# Substitutions in a minibinder against a DUF4333 protein

The target is a DUF4333 domain-containing protein from Haloechinothrix.

Target sequence: MHRLRRGGCLVLGVLALSGCAGTAEDTVTAEHLEVSIVEALDPVEDGAVRGVDCQEDLRARFAEMTRCTARIGDERYDVKVLITSVEDGEAEFDIDREPTPKP

Starting binder: SLPKRNLTVTVTIRRGGKTMTETFNVALSDENMEALLDKLRELAKQGVDIELEMEEAEEASEEQEYQFIRYVLFAPDELQ

Every structure and every change in binding described here is computed rather than measured.

## The binder's second helix and the target's hydrophobic patch

Q: Binder Leu40 makes no steady target contact, while Ile69 in helix 2 rests on target Phe62, Leu82 and Thr84. Would Leu40Val + Ile69Leu be a gain or a loss for binding?

A: A predicted gain, making this variant the current lead. Leu69 touches the same residues, and binder Asp77 gains a salt bridge to target Lys80. Leucine branches farther from the backbone and may fit better, though Val40 could also contribute.

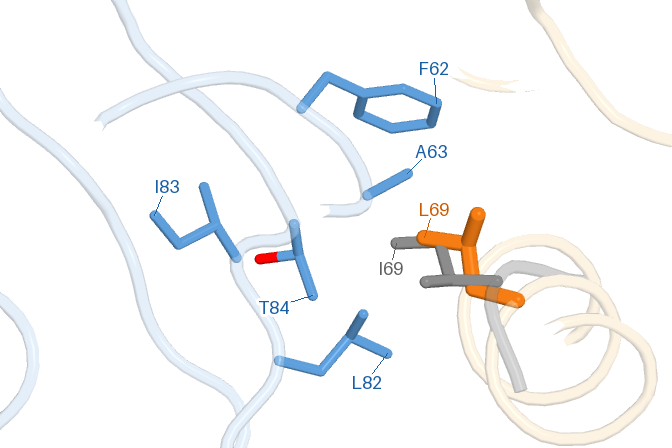
Ile69Leu beside target Phe62, Leu82 and Thr84, with the old side chain gray, the new one orange and target residues blue. Dashes in these pictures mark polar contacts in a single prediction; some don't hold up in repeat predictions, and the text doesn't count them.

Q: Binder Leu37 has no steady target partner, and Glu65 grazes target Phe62. Does Leu37Gln + Glu65Leu lose or gain affinity relative to the current lead?

A: It gains predicted affinity, and both substitutions are kept. Leu65 settles against target Phe62, as does binder Leu36. A nonpolar side chain plausibly covers that ring better than a carboxylate does.

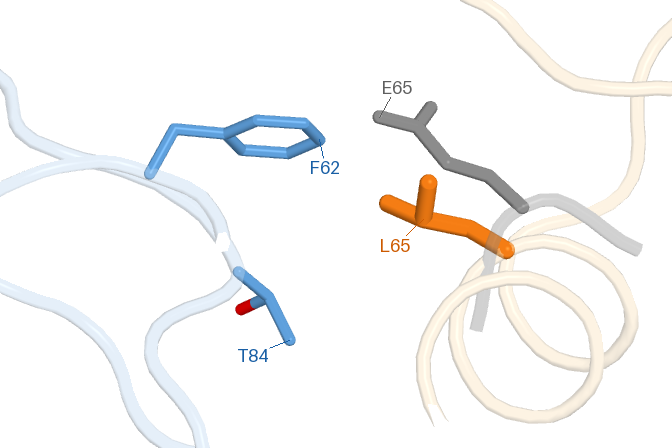
Glu65Leu near target Phe62 and Thr84.

Q: Binder Leu69 now touches target Phe62, Ala63, Leu82 and Thr84, and the binder's loop residue Asp77 pairs with target Arg67. Does Leu69Ile + Asp77Glu improve affinity?

A: No, predicted affinity drops. Ile69 keeps the same neighbours, but Glu77 loses its salt bridge, and binder Arg70 loses its bridge to target Asp94. This fits a preference for leucine at 69 without isolating it.

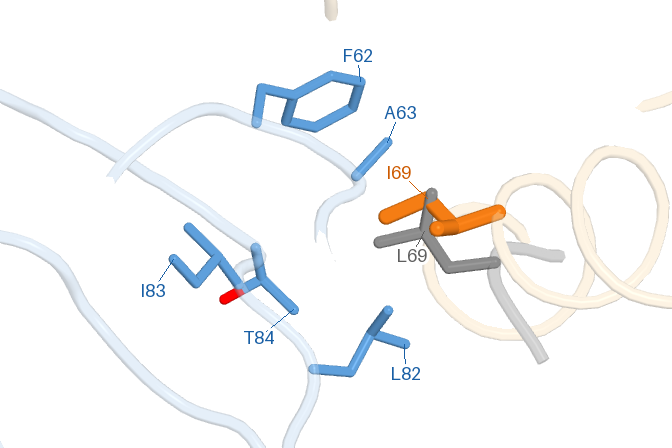
Leu69Ile among target Phe62, Ala63, Leu82 and Thr84.

Q: Binder Asp38 in helix 1 forms a salt bridge with target Arg61, and Leu69 sits on the hydrophobic patch. Would Asp38Tyr + Leu69Tyr be a gain or a loss?

A: A large predicted loss, with no reliable bound arrangement. Tyrosine may be too bulky at 69, and at 38 it removes the charge that suits target Arg61.

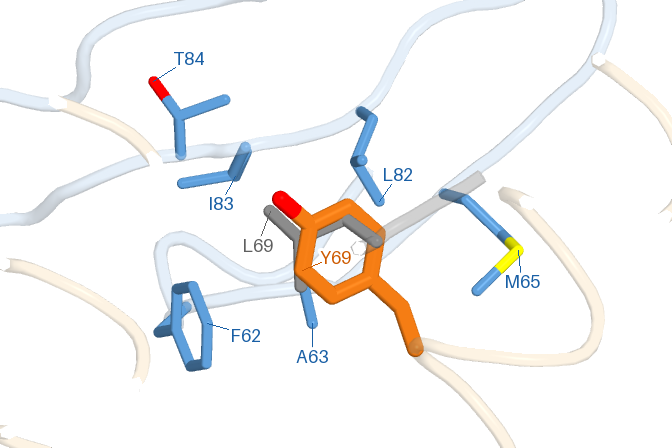
Leu69Tyr with target Phe62, Met65, Leu82 and Thr84.

## Around the target's Arg61–Phe62 loop

Q: Binder Asn32 and Leu36, both in helix 1, lie against target Phe62. Does Asn32Ile + Leu36Tyr lose or gain affinity?

A: It loses heavily in the prediction, and the binder cannot be placed with confidence. Crowding around the target ring is one possible cause.

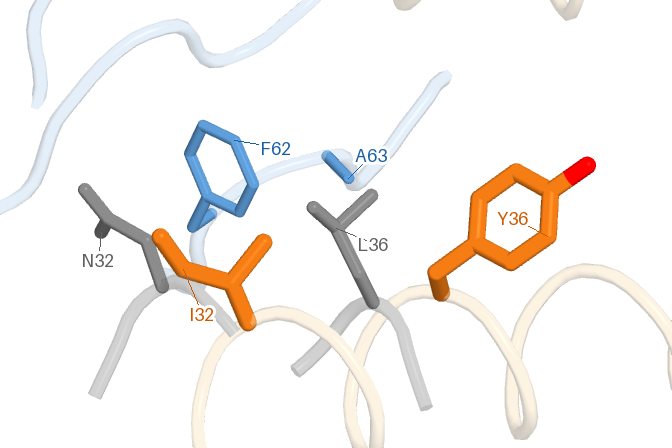
Asn32Ile + Leu36Tyr beside target Phe62 and Ala63.

Q: Binder Asn32 touches target Phe62, while Phe74 in helix 2 meets target Met65 and Lys80. Does Asn32Phe + Phe74Gln improve affinity?

A: No, predicted affinity falls sharply, and no trustworthy complex emerges. Added bulk at 32 or lost hydrophobic surface at 74 could be responsible.

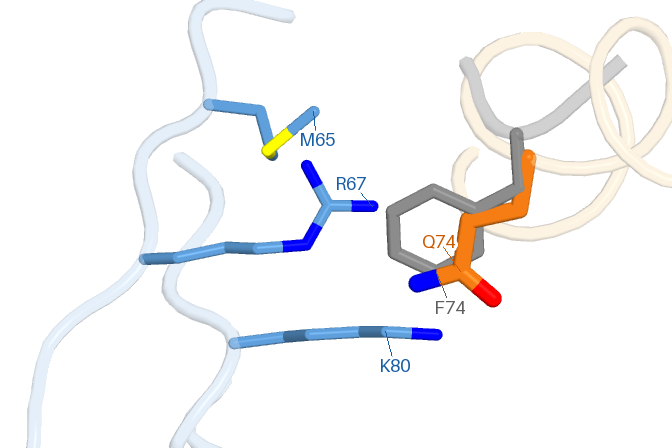
Phe74Gln, overlaid on the earlier design's pose, near target Met65, Arg67 and Lys80.

Q: Binder Ala27 in strand 2 lacks steady target contact, and Ala35 in helix 1 nestles against target Arg61 and Phe62. Would Ala27Asn + Ala35Lys be a gain or a loss?

A: A predicted loss. Lys35 keeps those neighbours, but binder Leu36 and Leu65 come off target Phe62. A long, positive side chain beside target Arg61 may disturb the close fit that alanine allows.

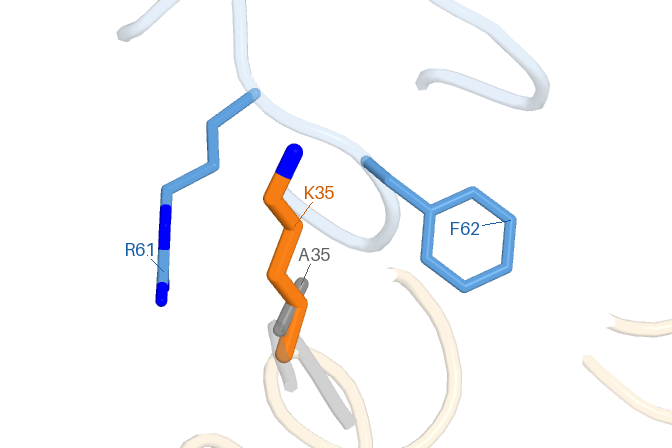
Ala35Lys beside target Arg61 and Phe62.

Q: Binder Leu36 and Leu69 both touch target Phe62, with Leu69 also reaching Ala63, Leu82 and Thr84. Does Leu36Arg + Leu69Met lose or gain affinity?

A: It loses much of its predicted affinity, leaving the binding geometry uncertain. Arginine may bring charge into a nonpolar cluster, and flexible methionine may fill leucine's space less well.

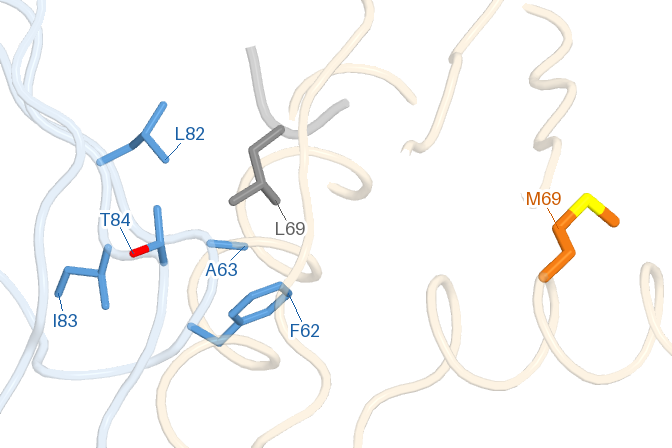
Leu69Met, overlaid on the earlier design's pose, with target Phe62, Ala63, Leu82 and Thr84.

Q: Binder Asn32 borders target Phe62, and Lys39 in helix 1 forms a salt bridge with target Glu64. Does Asn32Trp + Lys39Ile improve affinity?

A: No, computed affinity drops steeply, with no dependable pose to inspect. Isoleucine cannot supply the salt bridge, and tryptophan may not fit beside the loop.

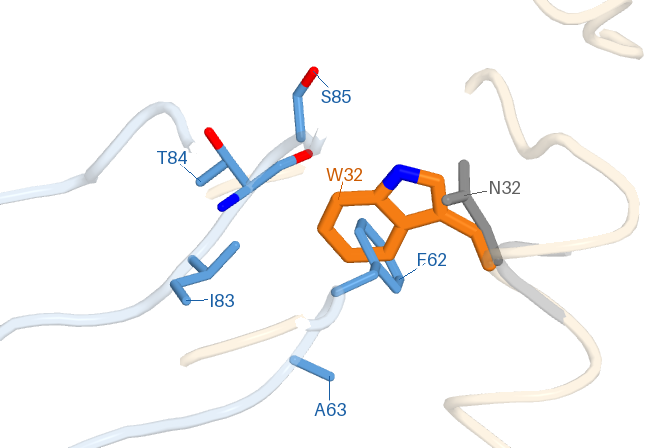
Asn32Trp, overlaid on the earlier design's pose, near target Phe62, Ala63 and Thr84.

Q: Binder Lys39 pairs with target Glu64, and Leu65 covers target Phe62. Would Lys39Arg + Leu65Arg be a gain or a loss?

A: A predicted loss. Arg39 gives up the salt bridge and only brushes target Ala63 and Met65. Binder Arg65 still meets target Phe62 and adds a hydrogen bond to the backbone of target Thr84. Positive charge alone seems insufficient at 39, where geometry may also matter.

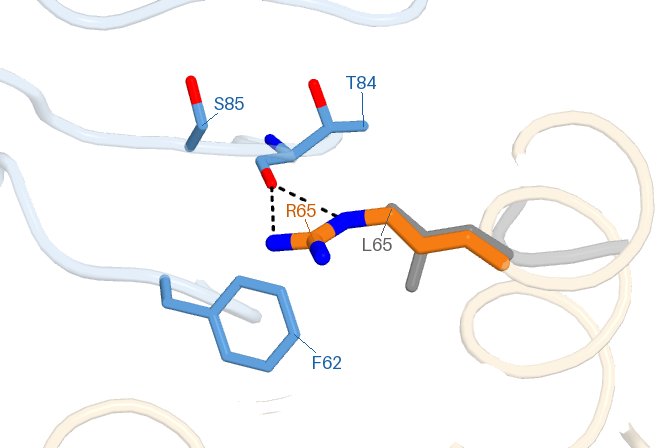
Leu65Arg with target Phe62, Thr84 and Ser85.

## The target strand carrying Asp94 and Asp96

Q: Binder Asn32 touches target Phe62, and Tyr66 in helix 2 lies over target Thr84 and Asp94. Does Asn32Glu + Tyr66Arg lose or gain affinity?

A: It gains greatly in predicted affinity and becomes the current lead. Glu32 stays against target Phe62 and Arg66 against target Asp94. Arginine probably suits this acidic strand, although no new salt bridge appears and the two substitutions' effects cannot be separated.

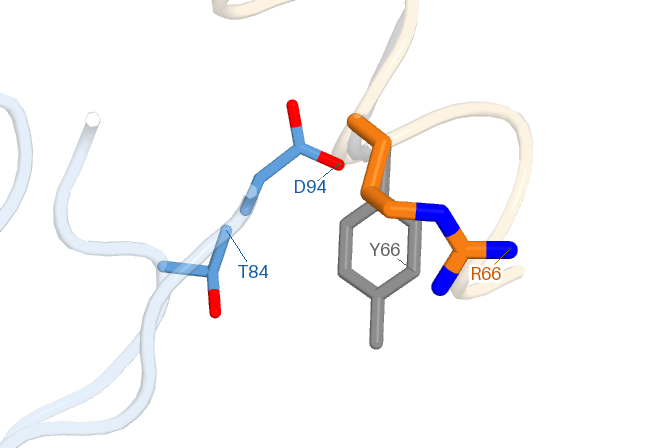
Tyr66Arg near target Thr84 and Asp94, with the old binder overlaid on the new pose.

Q: Binder Leu28 in strand 2 touches target Phe62, and Arg66 meets target Asp94. Does Leu28Tyr + Arg66Tyr improve affinity?

A: No, predicted affinity drops markedly. Tyr28 still reaches target Phe62, but binder Leu36 no longer does, and Tyr66 touches target Thr84 instead of Asp94. This supports arginine at 66, though the larger residue at 28 may also hurt.

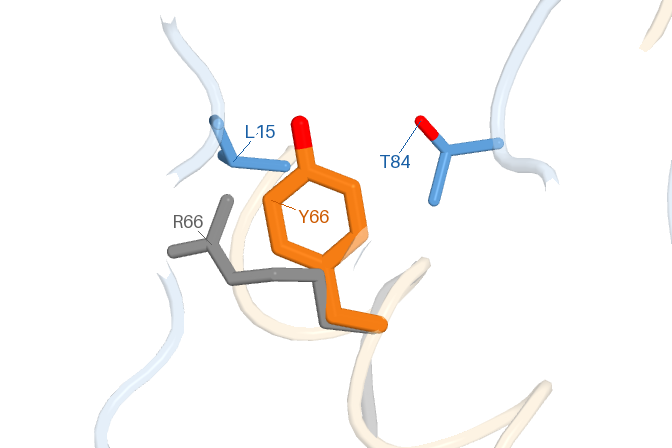
Arg66Tyr near target Leu15 and Thr84, with the old binder overlaid on the new pose.

Q: Binder Glu53 in strand 3 has no steady target contact, while Arg70 in helix 2 forms a salt bridge with target Asp94 and touches Asp96. Would Glu53Gly + Arg70Met be a gain or a loss?

A: A large predicted loss. Met70 lies against target Lys80, Leu82 and Asp96 without the salt bridge, and binder Ala35 and Asp38 lose their hold on the target loop. The missing charge probably matters, and glycine may also destabilize the binder's strand.

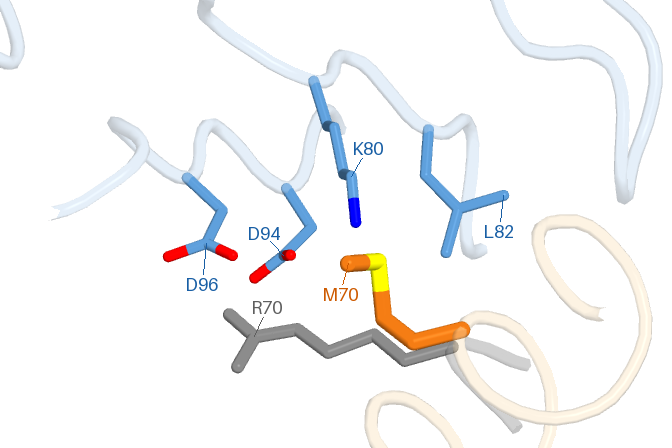
Arg70Met among target Lys80, Leu82, Asp94 and Asp96.

## The binder's first helix, facing target Phe62 and Glu64

Q: Binder Glu32 rests on target Phe62, and Leu52 in strand 3 has no steady target partner. Does Glu32Ile + Leu52Tyr lose or gain affinity?

A: It loses greatly in predicted affinity, and no convincing pose is found. Position 32 may prefer a polar residue, or Tyr52 may upset the binder's fold.

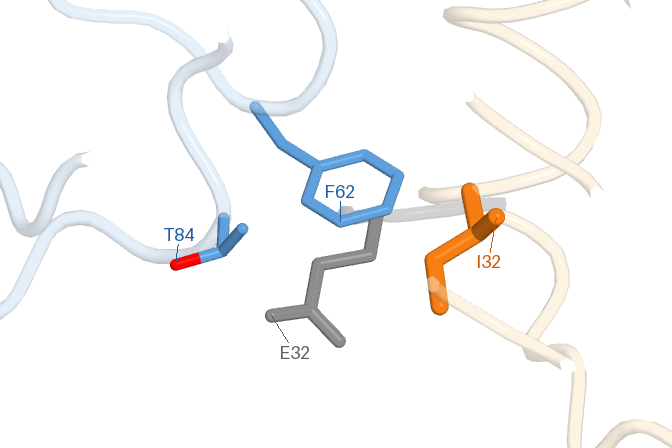
Glu32Ile near target Phe62 and Thr84.

Q: Binder Lys39 pairs with target Glu64, and Leu69 occupies the patch around target Phe62 and Leu82. Does Lys39Met + Leu69Glu improve affinity?

A: No, expected affinity falls a long way, and the binder's placement is unresolved. The variant removes a charge partner for target Glu64 and would probably bury a carboxylate against nonpolar surface.

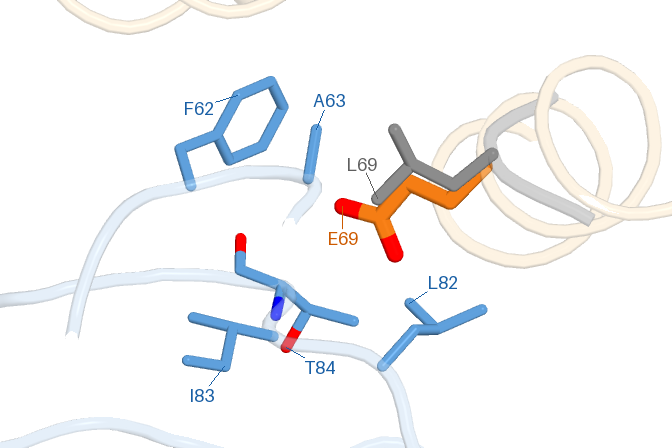
Leu69Glu, overlaid on the earlier design's pose, with target Phe62, Ala63, Leu82 and Thr84.

Q: Binder Glu34 only skims target Arg61, while Lys39 holds its salt bridge to target Glu64. Would Glu34Tyr + Lys39Phe be a gain or a loss?

A: A large predicted loss. The binder shifts, Phe39 meets target Met65, and Tyr34 finds no steady partner. Binder Ala35 leaves the target loop, and Asp38 loses its bridge to target Arg61. The lysine's salt bridge may help hold helix 1 in place.

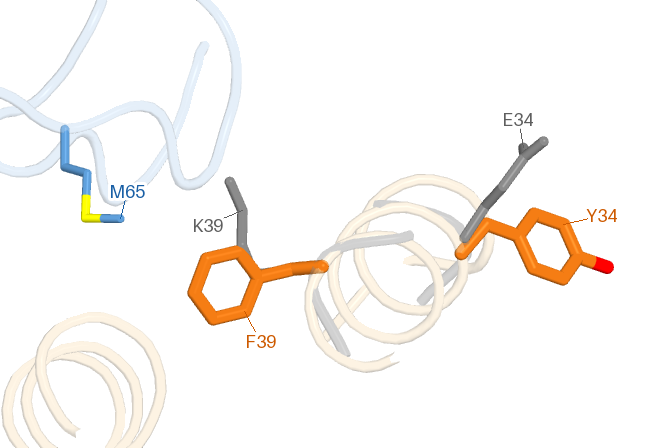
Glu34Tyr + Lys39Phe and target Met65, with the old binder overlaid on the new pose.

## What this target wants from a binder

The best design carries Asn32Glu + Leu37Gln + Leu40Val + Glu65Leu + Tyr66Arg + Ile69Leu and is predicted to bind far better than the start.

Its sequence: SLPKRNLTVTVTIRRGGKTMTETFNVALSDEEMEALQDKVRELAKQGVDIELEMEEAEEASEEQLRQFLRYVLFAPDELQ

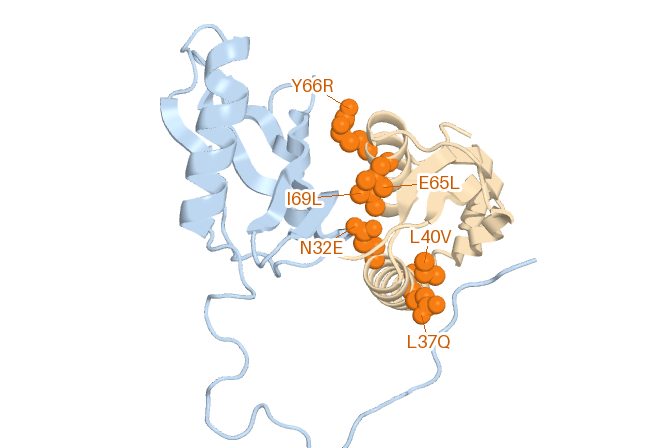
The final complex, with the target pale blue, the binder pale orange and side chains that differ from the start as orange spheres.

The predictions favor compact nonpolar side chains around target Phe62: binder Leu28, Ala35, Leu36, Leu65 and Leu69. Binder Leu69, Leu73 and Phe74 extend this surface over target Leu82. At binder position 32, the better variants have a polar residue, glutamate in the best.

Around that patch, the predictions favor complementary charges: binder Asp38 for target Arg61, Lys39 for target Glu64, and Arg66 and Arg70 for the target's acidic strand at Asp94 and Asp96.

They disfavor added aromatic bulk around target Phe62, charge at binder positions 36 and 69, lysine at 35, and loss of the salt bridges made from 38, 39 and 70. Because substitutions come in pairs throughout, each single-position preference remains an inference.